The target is a DUF2199 domain-containing protein from Alphaproteobacteria.

Target sequence: MADTFYCAICGQEHEGLSRDRGFTLPDEVWALPEAERDGQARFNDDLCQWGERYFIRCILPVPLKGLDDYFGWGAWAEVEAEVFERYLELYDEDGRDEPPVPGKLANRLEPYPGVTLGTRVLIQFQDPGERPTLTLLETDKSRLAQDQRDGIDAARHHEILEICGADS

Starting nanobody, numbered sequentially along the chain: QVQLVESGGGLVQPGGSLRLSCAASGFTFSDYIMYWVRQAPGKGPEWLSHMSYLFLYIKYTDSVKGRFTISRDNAKNTLYLQMNSLKPDDTAVYYCVARYVLDPGNYYWGQGTQVTVSS

All structures and binding outcomes here are computational predictions, and none has been measured.

## Arg99

Q: In the binder's CDR3, Arg99 hydrogen-bonds to the backbone of target Leu88. What does tryptophan in place of Arg99 do?

A: The mutant ranks lower, so the starting design remains the template, the best design so far. No reliable binding pose emerges. The rigid indole probably cannot reach the backbone as flexible arginine does.

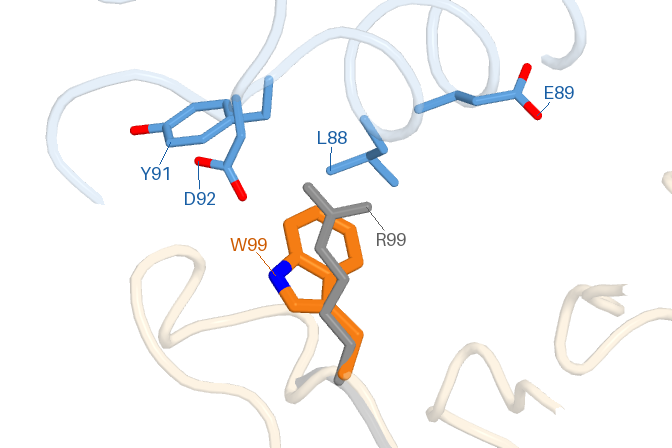
Tryptophan (orange) in place of Arg99 (gray), overlaid on the template's pose, with target Leu88, Glu89, Tyr91 and Asp92 (blue). These views use one predicted model apiece and draw its polar contacts as dashes; the text counts only contacts that most of the models share.

## Tyr57

Q: Tyr57, in the binder's CDR2, rests against target Glu89. How does glycine in place of Tyr57 fare?

A: It is predicted to bind worse, and its placement on the target is uncertain. Removing the ring likely costs packing surface and loosens the loop.

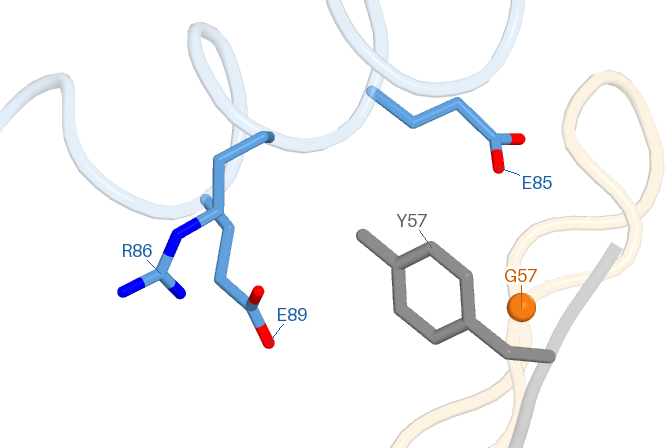
Glycine in place of Tyr57, overlaid on the template's pose, with target Glu85, Arg86 and Glu89.

## Ile33

Q: Ile33 in CDR1 makes no consistent contact with the target. Does phenylalanine in place of Ile33 matter?

A: The mutation is expected to hurt. No dependable complex is modelled, and the contacts do not explain why, though a larger ring might crowd its neighbors.

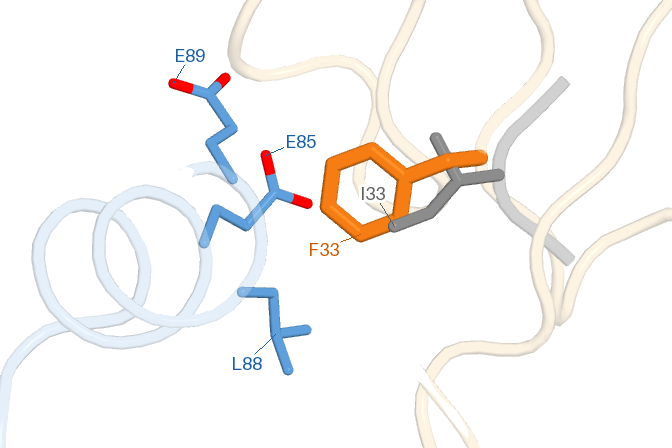
Phenylalanine in place of Ile33, with target Glu85, Leu88 and Glu89.

## His50

Q: CDR2's His50 lies against target Glu89 and hydrogen-bonds to it. What follows from asparagine in place of His50?

A: The change is computed to be unfavorable, leaving the pose unresolved. Asparagine can also donate a hydrogen bond, so the ring's reach and shape may be what count.

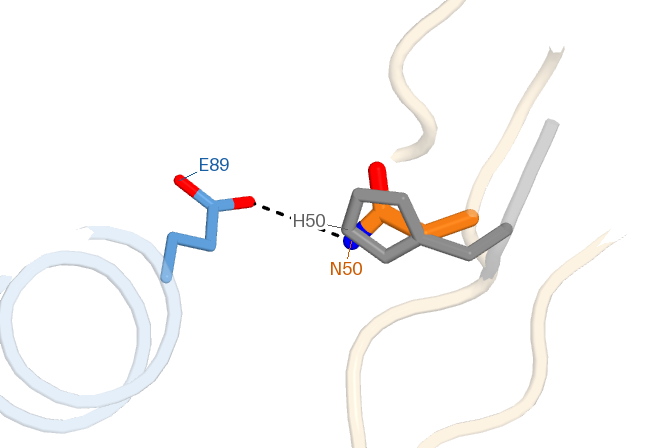
Asparagine in place of His50, with target Glu89.

## Phe55

Q: Phe55 in CDR2 only grazes target Glu85. What happens with glycine in place of Phe55?

A: This mutant ranks higher and becomes the template. Gly55 also makes little contact, but its neighbors adjust. Binder Tyr53 gains packing with target Phe84 while losing a hydrogen bond to target Arg42. Binder Leu56 adds a backbone hydrogen bond to target Glu85, and binder Tyr57 meets target Arg86. Glycine's backbone freedom probably lets the loop turn more comfortably against the target helix.

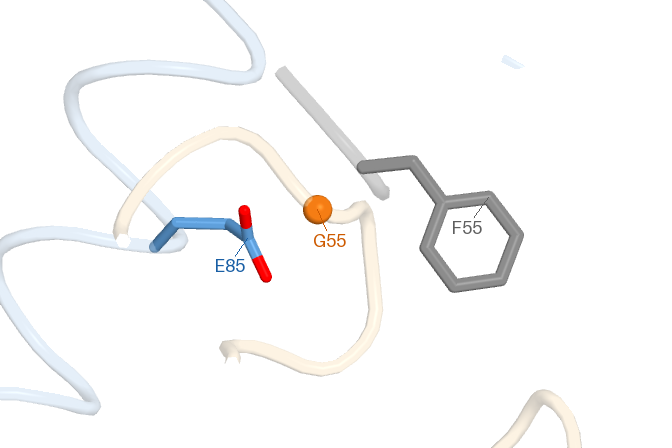
Glycine in place of Phe55, with target Glu85.

## Tyr53

Q: Binder Tyr53 hydrogen-bonds to the target's Gln49, nestles against its Phe84 and Leu88, and makes a backbone hydrogen bond to its Glu85. How does leucine in place of Tyr53 compare?

A: It is predicted to bind far worse, with no convincing pose. Leucine stays hydrophobic but lacks the ring and hydroxyl that seem to suit this partly polar site.

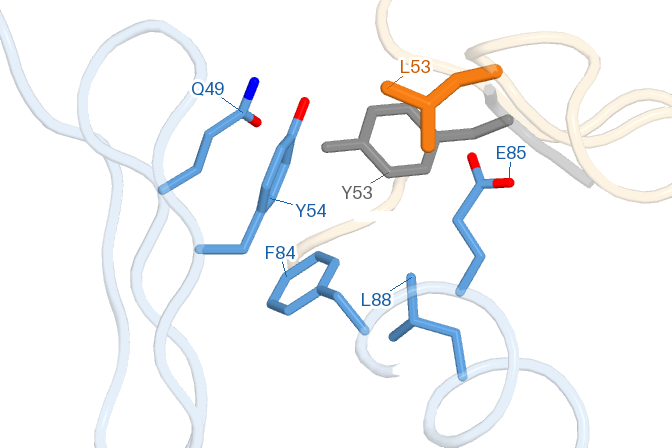
Leucine in place of Tyr53, with target Gln49, Phe84, Glu85 and Leu88.

## Leu56

Q: Binder Leu56 touches target Ala81, Glu82 and Glu85, with a backbone hydrogen bond to the last. What about histidine in place of Leu56?

A: The mutant ranks about the same, and the template stays. His56 keeps the backbone bond and packing with Glu85 and adds another hydrogen bond to it. Among other shifts, binder Tyr53 trades its backbone bond with Glu85 for a bond to target Ala81's backbone, and binder Asp31 loses its salt bridge with target Arg42. Gains and losses apparently cancel.

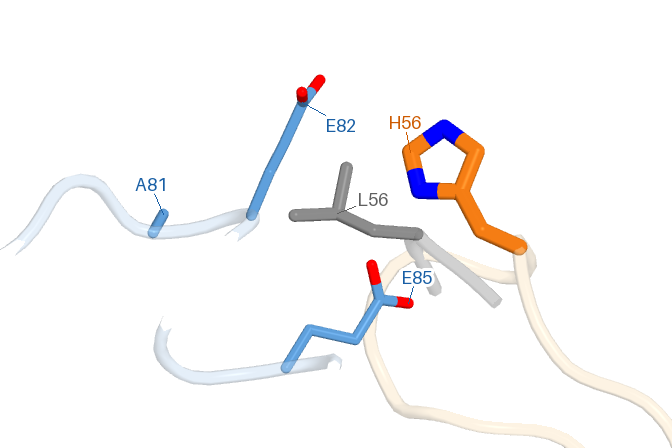
Histidine in place of Leu56, with target Ala81, Glu82 and Glu85.

## Ser52

Q: Binder Ser52 hydrogen-bonds to target Glu85. What is the effect of arginine in place of Ser52?

A: It is predicted to weaken binding greatly, and the binder cannot be placed reliably. The charge complements glutamate, but such a long side chain probably does not fit where serine sits.

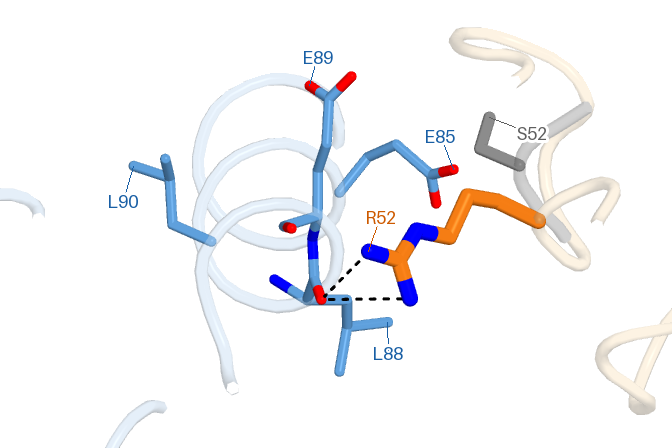
Arginine in place of Ser52, with target Glu85, Leu88, Glu89 and Leu90.

## Leu54

Q: Binder Leu54 leans on target Tyr54 and Glu85, making a backbone hydrogen bond to the latter. Where does proline in place of Leu54 rank?

A: It ranks far lower, without a trustworthy pose. Proline has no amide hydrogen to donate, so it likely breaks that bond and may distort the loop.

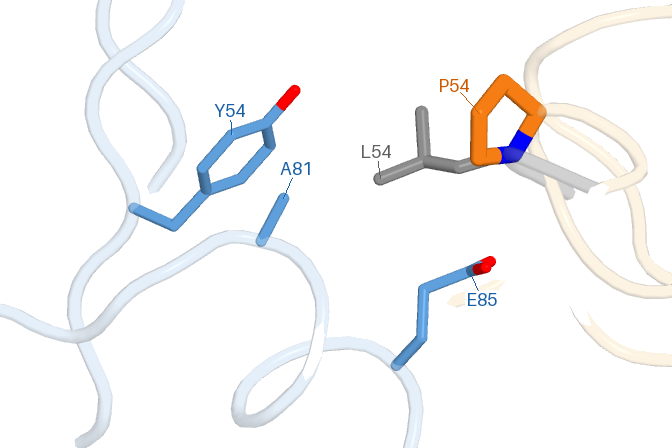
Proline in place of Leu54, overlaid on the template's pose, with target Tyr54, Ala81 and Glu85.

## His50 again

Q: Binder His50 still touches and hydrogen-bonds to target Glu89. How does lysine in place of His50 do?

A: This mutation is computed to be strongly unfavorable, and no clear pose results. Together with asparagine, it suggests that neither a donor nor a positive charge can substitute for histidine's geometry.

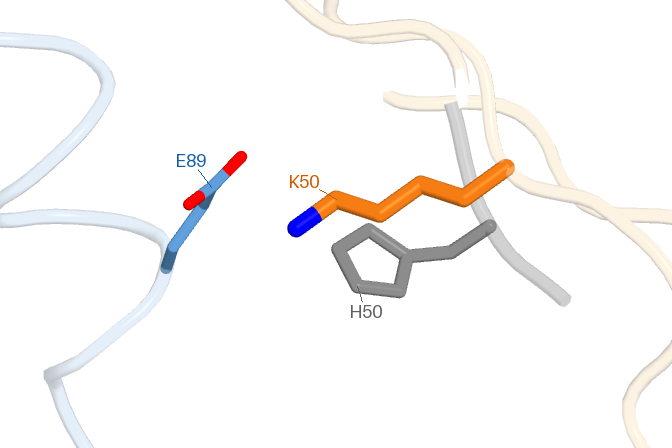
Lysine in place of His50, with target Glu89.

## Leu56 again

Q: Binder Leu56 contacts target Ala81, Glu82 and Glu85, including its backbone bond to Glu85. What does proline in place of Leu56 bring?

A: The mutant is predicted to bind much worse, and its pose is in doubt. Histidine preserves the backbone bond, whereas proline presumably removes it and constrains the turn.

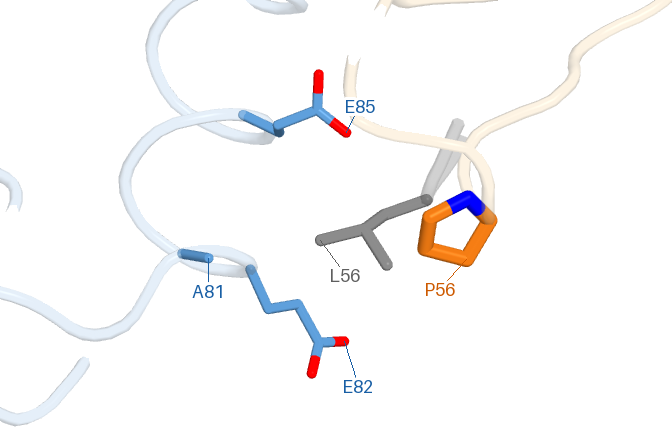
Proline in place of Leu56, overlaid on the template's pose, with target Ala81, Glu82 and Glu85.

## Ser52 again

Q: Binder Ser52 offers its hydrogen bond to target Glu85. What comes of histidine in place of Ser52?

A: It is expected to hurt badly, with no credible complex modelled. As with arginine, the likely trouble is bulk in a space suited to a small hydroxyl.

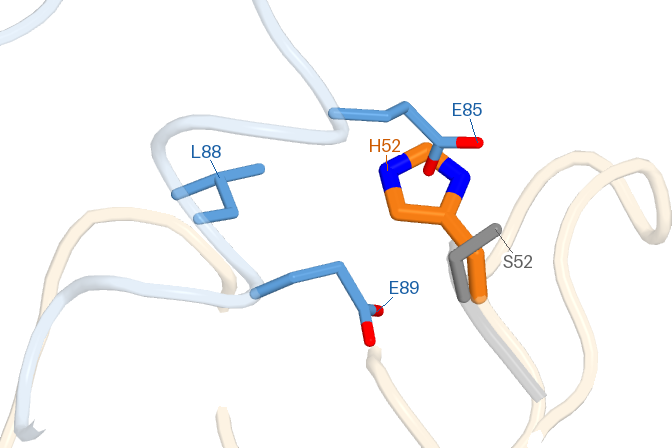
Histidine in place of Ser52, overlaid on the template's pose, with target Glu85, Leu88 and Glu89.

## Pro104

Q: Pro104 in CDR3 sits against target Tyr91. How does leucine in place of Pro104 fare?

A: It is predicted to strengthen binding and joins Gly55 in the template. Leu104 keeps the Tyr91 contact, while binder Gly55 gains a backbone hydrogen bond to target Glu85. Leucine may fit the aromatic surface better or relax CDR3, but the local contacts do not settle the reason.

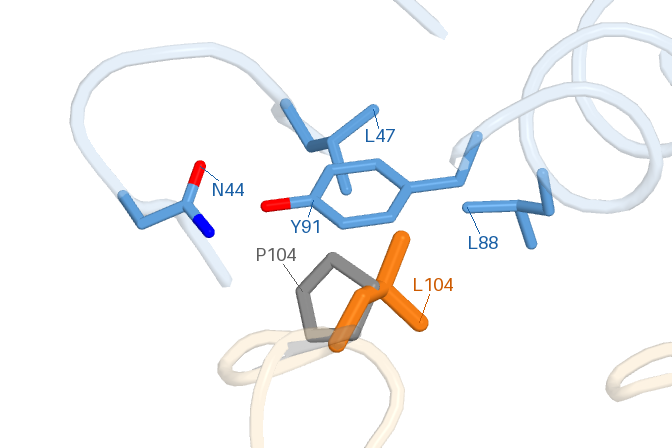
Leucine in place of Pro104, with target Asn44, Leu47, Leu88 and Tyr91.

## Leu102

Q: Binder Leu102 fits against target Arg42, Phe43 and Leu47 and makes a backbone hydrogen bond to target Asn44. What happens with valine in place of Leu102?

A: The mutant ranks far lower and has no well-defined pose. Shorter and branched nearer the backbone, valine probably cannot span this patch.

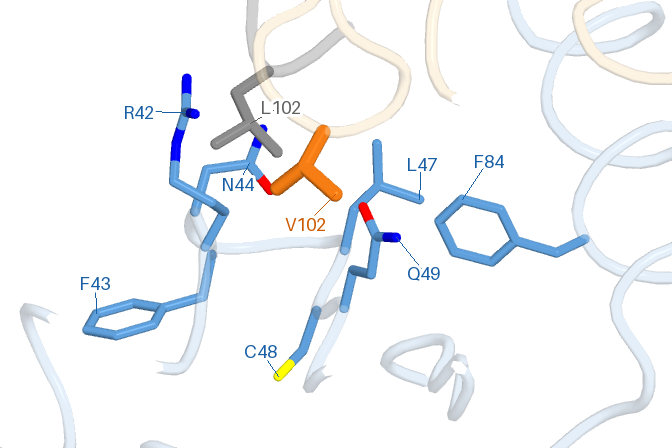
Valine in place of Leu102, with target Arg42, Phe43, Asn44 and Leu47.

## Leu56 revisited

Q: Binder Leu56 still lies across target Ala81, Glu82 and Glu85, its backbone bond intact. What does lysine in place of Leu56 do?

A: It is predicted to weaken binding sharply, despite the nearby glutamates. With no reliable pose, contacts cannot explain this. Since histidine is tolerated, the site may prefer a compact, largely neutral side chain to a long, charged one.

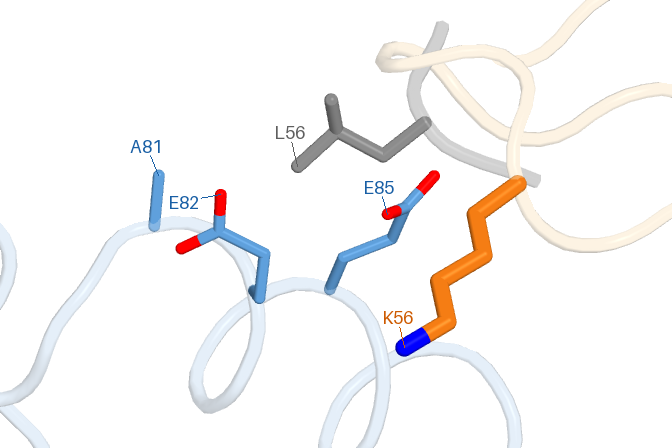
Lysine in place of Leu56, with target Ala81, Glu82 and Glu85.

## Val101

Q: Val101 in CDR3 touches target Leu88. How does threonine in place of Val101 compare?

A: This mutant is predicted to bind far better and becomes the template. Thr101 retains the Leu88 contact and hydrogen-bonds to target Arg42. Binder Asp31, Tyr53 and Leu104 gain packing with target Arg42, Glu85 and Leu88, respectively, although binder Gly55 loses its backbone bond. Threonine likely suits this spot by keeping valine's shape while offering arginine a hydroxyl.

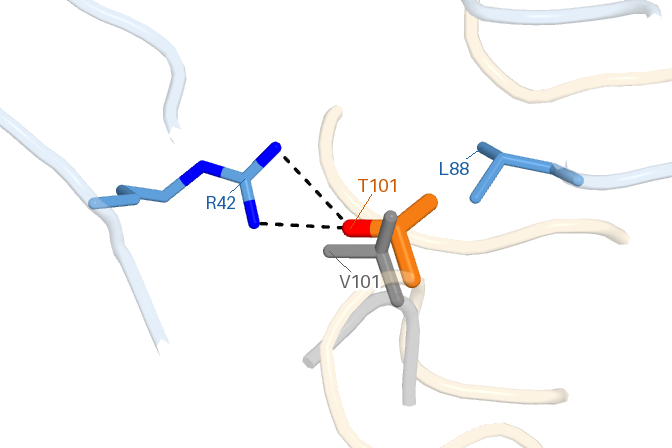
Threonine in place of Val101, with target Arg42 and Leu88.

## What the target wants

The best design carries Gly55, Leu104 and Thr101, ranks far higher than the start, and has a confidently predicted interface.

Its sequence: QVQLVESGGGLVQPGGSLRLSCAASGFTFSDYIMYWVRQAPGKGPEWLSHMSYLGLYIKYTDSVKGRFTISRDNAKNTLYLQMNSLKPDDTAVYYCVARYTLDLGNYYWGQGTQVTVSS

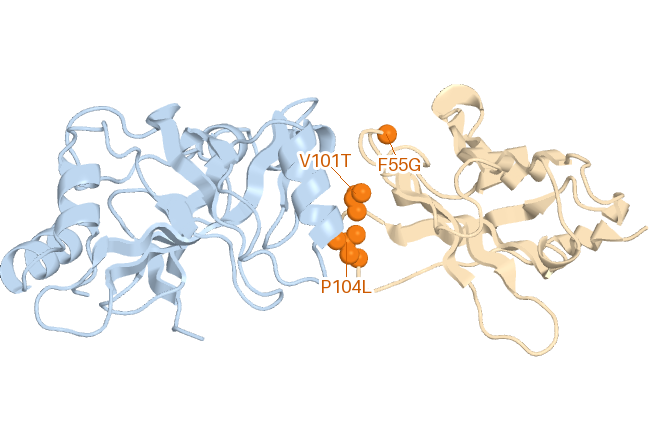
The whole final complex, with the target pale blue, the binder pale orange and the side chains that differ from the start as orange spheres.

The predictions favor a CDR2 fitted closely to the target helix bearing Glu85 and Glu89. On the binder, that means histidine at 50, a small hydrogen-bonding residue at 52, tyrosines at 53 and 57, and flexible glycine at 55. Positions 54 and 56 supply packing and backbone hydrogen bonds, with leucine suiting both and histidine tolerated at 56.

In CDR3, they favor Arg99, which now forms a salt bridge with target Asp92, and leucines at 102 and 104 for hydrophobic packing. A small, branched hydroxyl side chain at 101 joins binder Asp31 in engaging target Arg42.

They disfavor bulky rings at binder positions 33 and 99, large residues at 52, proline at 54 or 56, and trimmed side chains at 50, 53, 57 or 102. Nearby glutamates are also too little reason to add positive charge: lysine at 50 or 56 and arginine at 52 are all predicted to bind far worse.